# Designing a nanobody against Arabidopsis cyclin-dependent kinases regulatory subunit 1

A polar protein surface poses a chemical problem: every group that a binder buries must give up water, and the new contacts have to repay that cost. This site on cyclin-dependent kinases regulatory subunit 1 from Arabidopsis thaliana is largely made of loops, with many charged and polar side chains.

Target sequence: MGQIQYSEKYFDDTFEYRHVVLPPEVAKLLPKNRLLSENEWRAIGVQQSRGWVHYAVHRPEPHIMLFRRPLNYQQQQENQAQNMLVK

Starting nanobody (VHH): EVQLVESGGGVVQPGRSLRLSCAASGFSFSLYNMHWVRQAPGKGLEWIGNIWGDGETDYNPSLKSLVTISRDDSTNTLYLQMNSLRAEDTAIYYCAREGFGSGELDYWGKGTLVTVSS

Predicted complex (target, then binder):
Amino acid sequence: MGQIQYSEKYFDDTFEYRHVVLPPEVAKLLPKNRLLSENEWRAIGVQQSRGWVHYAVHRPEPHIMLFRRPLNYQQQQENQAQNMLVK
Amino acid sequence: EVQLVESGGGVVQPGRSLRLSCAASGFSFSLYNMHWVRQAPGKGLEWIGNIWGDGETDYNPSLKSLVTISRDDSTNTLYLQMNSLRAEDTAIYYCAREGFGSGELDYWGKGTLVTVSS
Repeated sequence: MGQIQYSEKYFDDTFEYRHVVLPPEVAKLLPKNRLLSENEWRAIGVQQSRGWVHYAVHRPEPHIMLFRRPLNYQQQQENQAQNMLVK
Repeated sequence: EVQLVESGGGVVQPGRSLRLSCAASGFSFSLYNMHWVRQAPGKGLEWIGNIWGDGETDYNPSLKSLVTISRDDSTNTLYLQMNSLRAEDTAIYYCAREGFGSGELDYWGKGTLVTVSS
């Protein structure tokens, strides 16, 4: 059974980025040549941390998904999440 | 059949550390967001934290300095490291799986009891 592989993060001034390599059994579920919403890529099994956006299609190797999120997103969400879990 | 089995609980003295394990079977463990939750005697459920498939963690802010969640996808095992244990940490500790796309915890272990007592 293959595992989903998450790359090291890389950055510009605005975003942090990663790519996600899908094993064949997950890649078969990936719609081709379009961007997926969070609910869609979670539904095929990409259960990565919050805030990632599928922002581009990697046409040469379509089993590789390209993601980005705002810098320091996890710190911002931890400051907010304490109110969400109590409720 | 999805199964989650916690272990590592027991009686421990205050100030000590303890590592709990949760053995997962019957599903593709590496694909799932996994949680630890505890319930102290006479109290409601208290969320400890979660670890996503990408290895990032979120923690209950009140417990963040005391706990560390990790996973080993090669052995299908979830861990909870607890440090500087106090009497108020006495509880049943559960591991739980979050269903895809829902945010709901769909399968739970039976729990393992941790008693912090001198």

All structures here are computed, and each effect reflects a prediction model's assessment of the interface rather than a measurement. Numbering is sequential along each chain, with no antibody scheme. Mutations are always in the binder, and each design is compared with the parent sequence, the best found up to that point.

Design 1. G53→V in CDR2 is paired with F100→Y in CDR3. G53 shares a backbone hydrogen bond with target Q47, and F100 rests against target G45 and Q47. Predicted binding is unchanged, so the parent sequence stays. Y100 keeps the same partners, while V53 touches target Y6 and Q47 but loses the hydrogen bond. The binder shifts, and gains and losses may cancel.

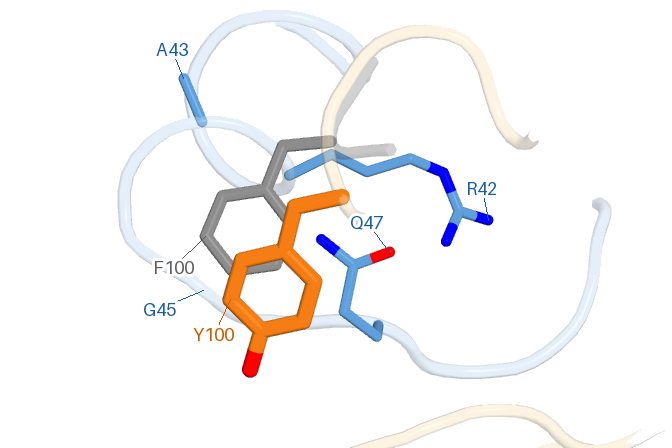
F100→Y beside target G45 and Q47, with the old side chain gray, the new one orange and target residues blue. These views use one predicted model apiece and draw its polar contacts as dashes; a bond that most other predictions lack is treated as absent in the text.

Design 2. E56→D shortens a CDR2 glutamate that forms salt bridges with target K9, R18 and R69 and a hydrogen bond with target S49. Predicted binding is reduced. The binder cannot be placed reliably, but since the charge is preserved, lost reach is a plausible cause.

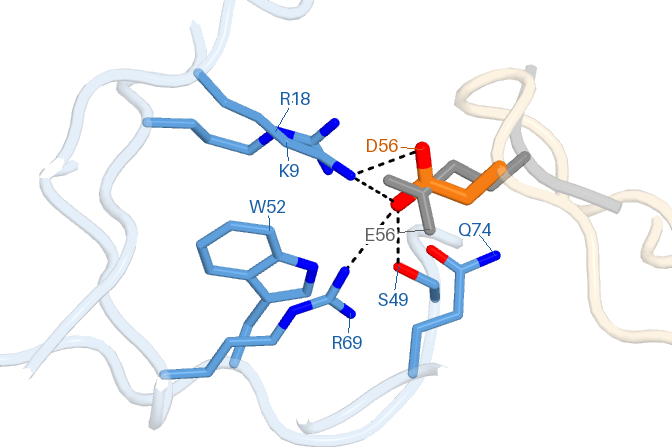
E56→D with target K9, R18, S49 and R69.

Design 3. D54→E and E56→D swap the lengths of two CDR2 acids. D54 pairs with target R18, hydrogen-bonds to S49 and touches Y6 and Q48, while E56 engages the target's basic cluster. The swap leaves predicted binding unchanged and is not kept. In a shifted pose, both acids reach target R18, and D56 keeps K9 but loses R69. The longer E54, or new framework contacts, may offset the shorter D56.

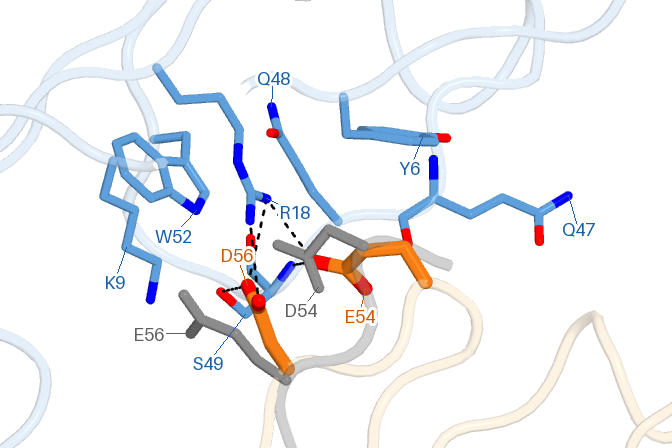
D54→E and E56→D among target Y6, K9, R18 and S49.

Design 4. G53→A and F100→I alter the glycine bonded to the backbone of target Q47 and the ring lying on target G45 and Q47. Predicted binding is improved, and both mutations enter the parent sequence. A53 preserves the hydrogen bond and adds packing against Q47, which I100 also touches. A methyl group may fit where valine is too bulky, though neither mutation is tested alone.

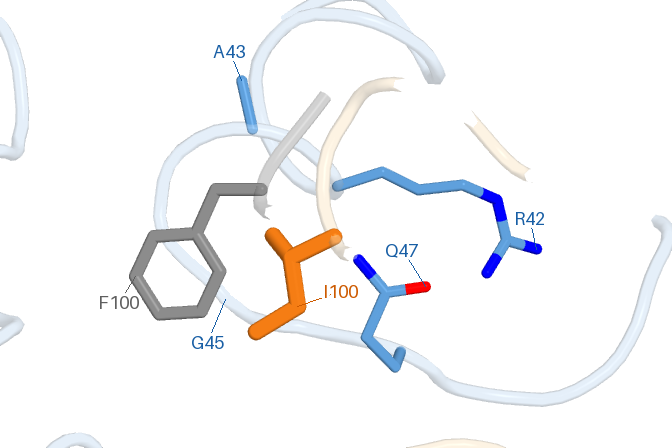
F100→I near target R42, G45 and Q47.

Design 5. E56→D is applied to the new parent sequence, where E56 bridges target K9 and R69 and hydrogen-bonds to S49. The result is reduced predicted binding. D56 retains all these partners, so its own contacts do not explain the drop. Elsewhere, binder L31 loses touch with target I4, perhaps as the binder adjusts to the shorter acid.

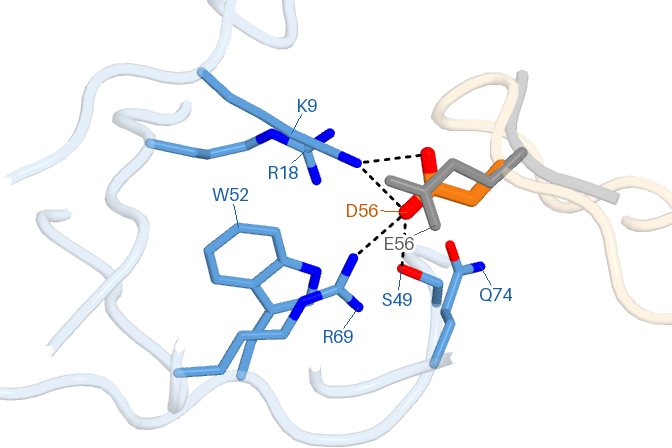
E56→D facing target K9, S49 and R69.

Design 6. N33→H replaces a CDR1 asparagine that hydrogen-bonds to target Q47 and lies against it. Predicted binding is greatly reduced, and no dependable pose emerges. Histidine can also form hydrogen bonds, but its ring may be too large for the space beside Q47.

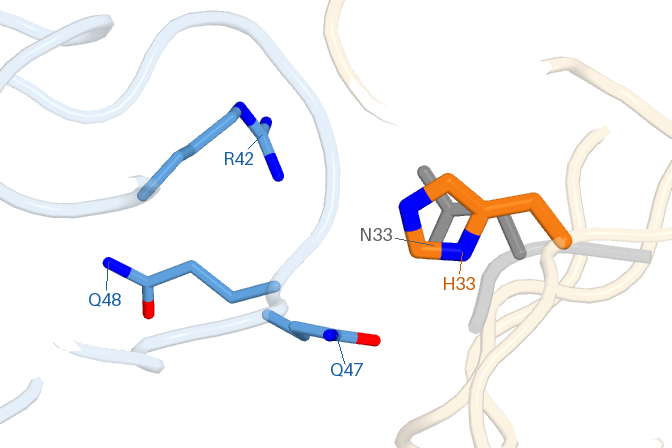
N33→H near target R42, Q47 and Q48.

Design 7. W52→H and D58→R both fall in CDR2. Binder W52 covers target Q48, S49 and R50, and D58 forms a salt bridge with that same arginine. Together they sharply reduce predicted binding, leaving the binder's position uncertain. A smaller ring probably covers less of the loop, and R58 would put like charges together. Either could be responsible.

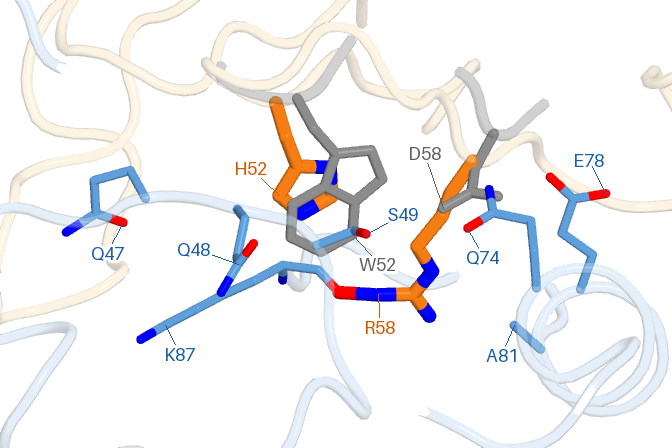
W52→H and D58→R with target Q48, S49, Q74 and E78.

Design 8. L31→D and N33→F change the CDR1 residues that contact target I4 and Q47, respectively. Predicted binding is reduced by a wide margin. There is no trustworthy pose to inspect. A ring at position 33 may crowd the loop, as suspected for histidine, but the new charge at 31 could also contribute.

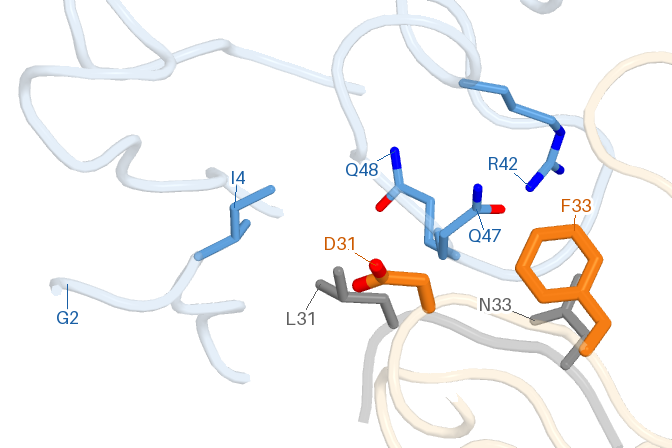
L31→D and N33→F near target G2, I4 and Q47.

Design 9. N33→F now accompanies D54→E, changing a partner of target Q47 and the acid bonded to target R18 and S49. A large reduction in predicted binding follows, without a reliable placement. Because E54 is tolerated in design 3, albeit with different neighbours, phenylalanine is the likelier cause.

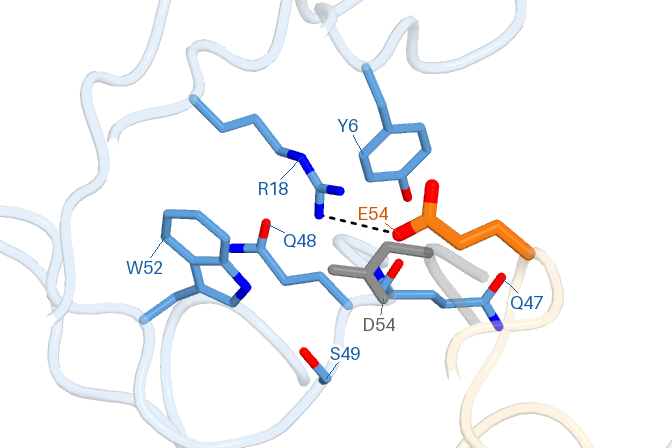
D54→E beside target Y6, R18, Q48 and S49.

Design 10. L31→N exchanges the leucine resting on target I4 for a polar residue of similar size. Predicted binding is greatly improved, and this becomes the parent sequence. N31 hydrogen-bonds to the backbone of target G2 and I4 and touches M1, while binder I100 gains contact with target G45. The target's N-terminal segment offers backbone groups that an amide can satisfy and leucine cannot, which probably explains the gain.

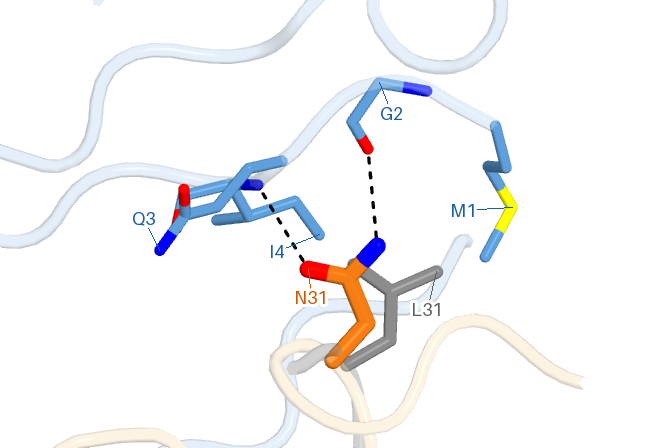
L31→N alongside target M1, G2, Q3 and I4.

Design 11. E56→N shortens and neutralizes the side chain that pairs with target K9 and R69 and contacts S49 and Q74. This strongly reduces predicted binding. N56 hydrogen-bonds to target S49 and Q74, but both salt bridges disappear. Neutral hydrogen bonds seem a poor substitute for charge pairing in this basic patch.

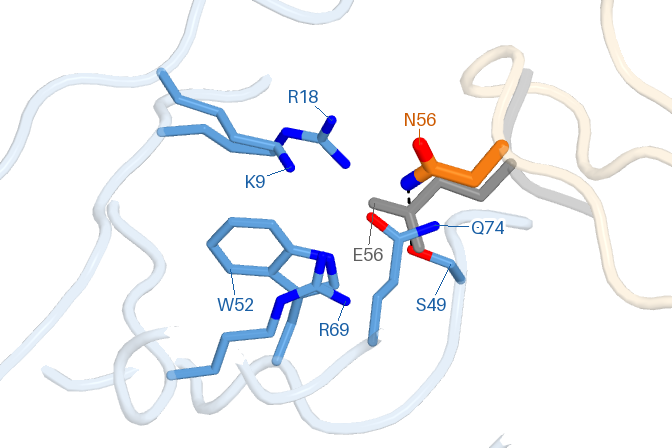
E56→N with target K9, S49, R69 and Q74.

Design 12. N31→D comes with Y59→F. N31 bonds to the backbone of target G2 and I4, whereas Y59 in CDR2 has no persistent partner. Predicted binding is reduced. D31 loses those bonds and only grazes the target, and F59 remains unengaged. The likely reason is that aspartate's side chain cannot donate a hydrogen bond to a backbone carbonyl, although the mutations are not separated.

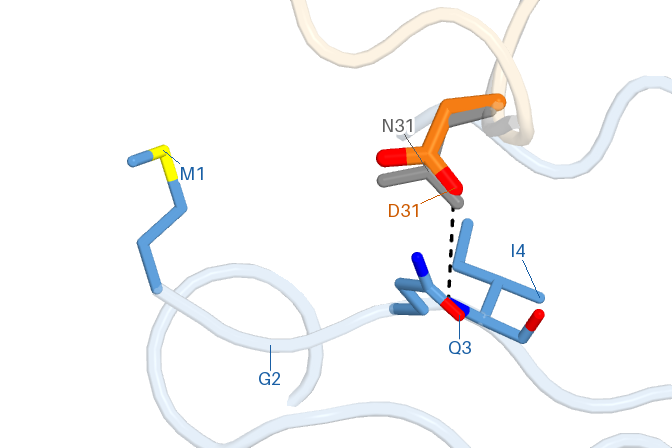
N31→D beside target residues M1 through I4.

Design 13. D54→G removes the side chain lodged among target Y6, R18, Q48 and S49, and T57→S trims a CDR2 residue that brushes target Q74. Predicted binding is severely reduced, and the pose becomes uncertain. Losing the aspartate's salt bridge and hydrogen bonds probably matters most, and glycine may also loosen the loop.

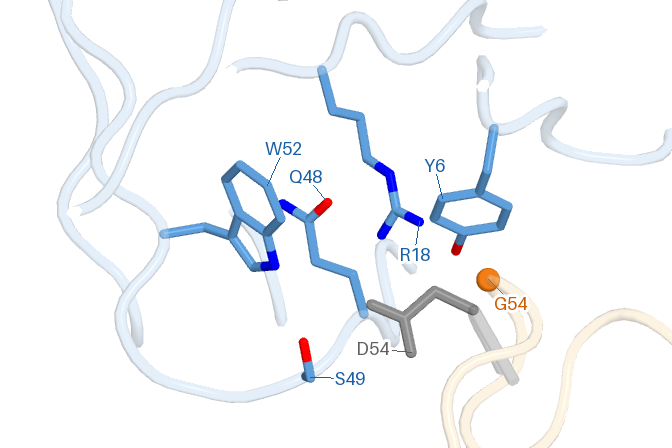
D54→G among target Y6, R18, Q48 and S49.

Design 14. S30→A changes a CDR1 residue lying against target Q3, and G103→M a CDR3 residue in marginal contact with target K87. With predicted binding unchanged, neither is retained. A30 still meets Q3, M103 finds no lasting partner, and binder I100 loses target G45. Both mutated positions appear peripheral.

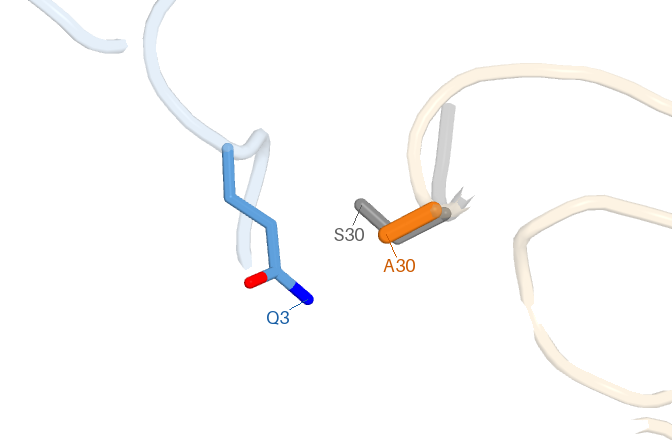
S30→A next to target Q3.

Design 15. S30→L enlarges the neighbour of target Q3, while E56→D shortens the acid paired with target K9 and R69. The combination reduces predicted binding. L30 still touches Q3, but D56 keeps only the R69 salt bridge, and binder I100 loses target G45. Designs 2 and 5 point to the shorter acid as the probable cause.

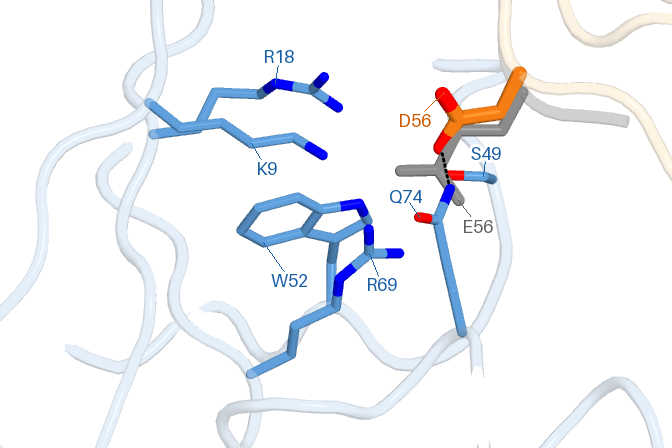
E56→D near target K9, R18, S49 and R69.

Design 16. W52→N and D58→L replace the ring spanning target Q48 to R50 and the acid paired with R50. Predicted binding is much reduced. Neither new residue contacts R50: N52 touches only target Q48 and S49, and L58 meets target Q77, E78 and A81. The binder shifts, and its N31 loses both bonds to the target backbone. Holding R50 may therefore help align the wider interface.

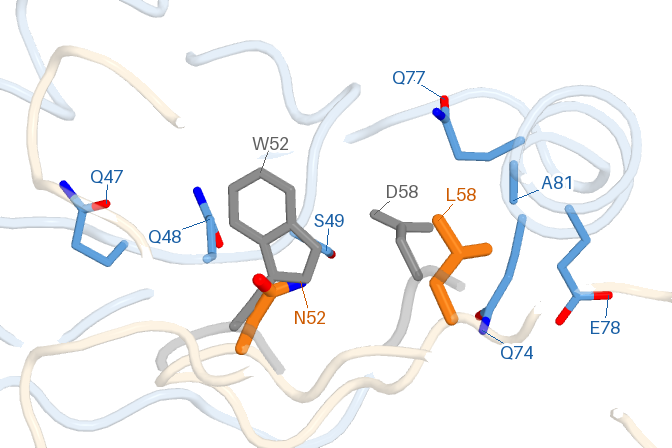
W52→N and D58→L with target Q48, S49, Q77, E78 and A81.

Design 17. S30→T adds a methyl group beside target Q3, and Y59→N replaces a tyrosine with no stable target contact. Predicted binding is unchanged, and the parent sequence stands. T30 only skims Q3, and N59 gains no partner. This tolerance at position 59 supports the view that D31 causes the reduction in design 12.

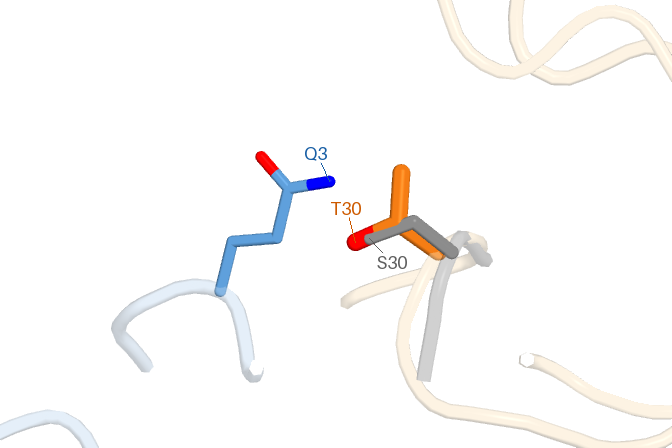
S30→T beside target Q3.

Design 18. S28→T in CDR1 and E98→L in CDR3 alter residues that lightly touch target M1 and Q47, respectively. Predicted binding is improved, and both are kept. T28 hydrogen-bonds to the backbone of M1, and the backbones of binder L98 and N33 bond to Q47. Binder N31 gains packing against target Q3 and I4, while I100 leaves Q47. Leucine's side chain cannot hydrogen-bond, so any benefit from it may come through loop positioning. The two contributions cannot be separated.

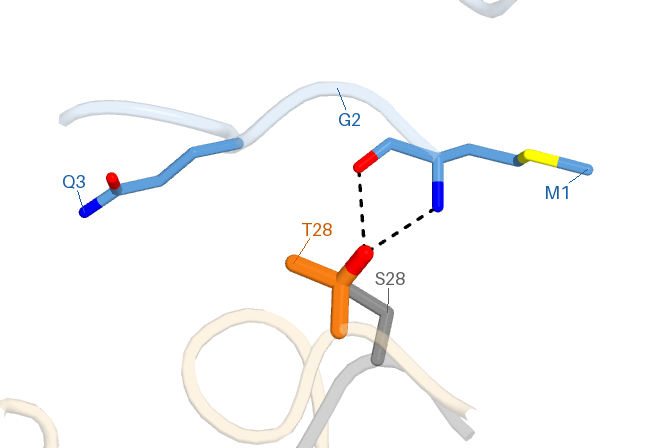
S28→T near target M1, G2 and Q3.

Design 18 is the best overall, carrying S28→T, L31→N, G53→A, E98→L and F100→I. Its predicted binding is greatly improved over the start, and its interface is modelled with confidence.

Final sequence: EVQLVESGGGVVQPGRSLRLSCAASGFTFSNYNMHWVRQAPGKGLEWIGNIWADGETDYNPSLKSLVTISRDDSTNTLYLQMNSLRAEDTAIYYCARLGIGSGELDYWGKGTLVTVSS

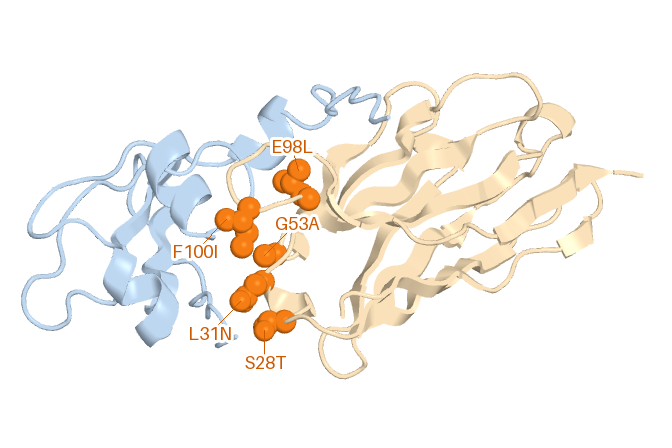
The whole final complex, with the target pale blue, the binder pale orange and side chains that differ from the start as orange spheres.

The predictions favor an acidic CDR2 facing the target's basic residues: binder D54 for target R18 and S49, E56 for K9 and R69, and D58 for R50. They also favor the broad ring of binder W52 across target Q48 to R50. The case for glutamate at 56 rests on single mutations, while positions 52, 54 and 58 are only changed in pairs.

Elsewhere, the predictions favor compact side chains and hydrogen bonds involving backbone. The clearest gain is a neutral amide at binder position 31, facing the target's N-terminus. Target Q47 is surrounded by binder N33, A53 and the backbone of L98 and G99. T28, A53, L98 and I100 are each supported only as part of a pair, and binder positions 30, 59 and 103 appear tolerant.

The changes to avoid, on these predictions, are rings at binder position 33, aspartate at 31, a neutral or shorter side chain at 56 on its own, glycine at 54, and giving up W52 and D58 together.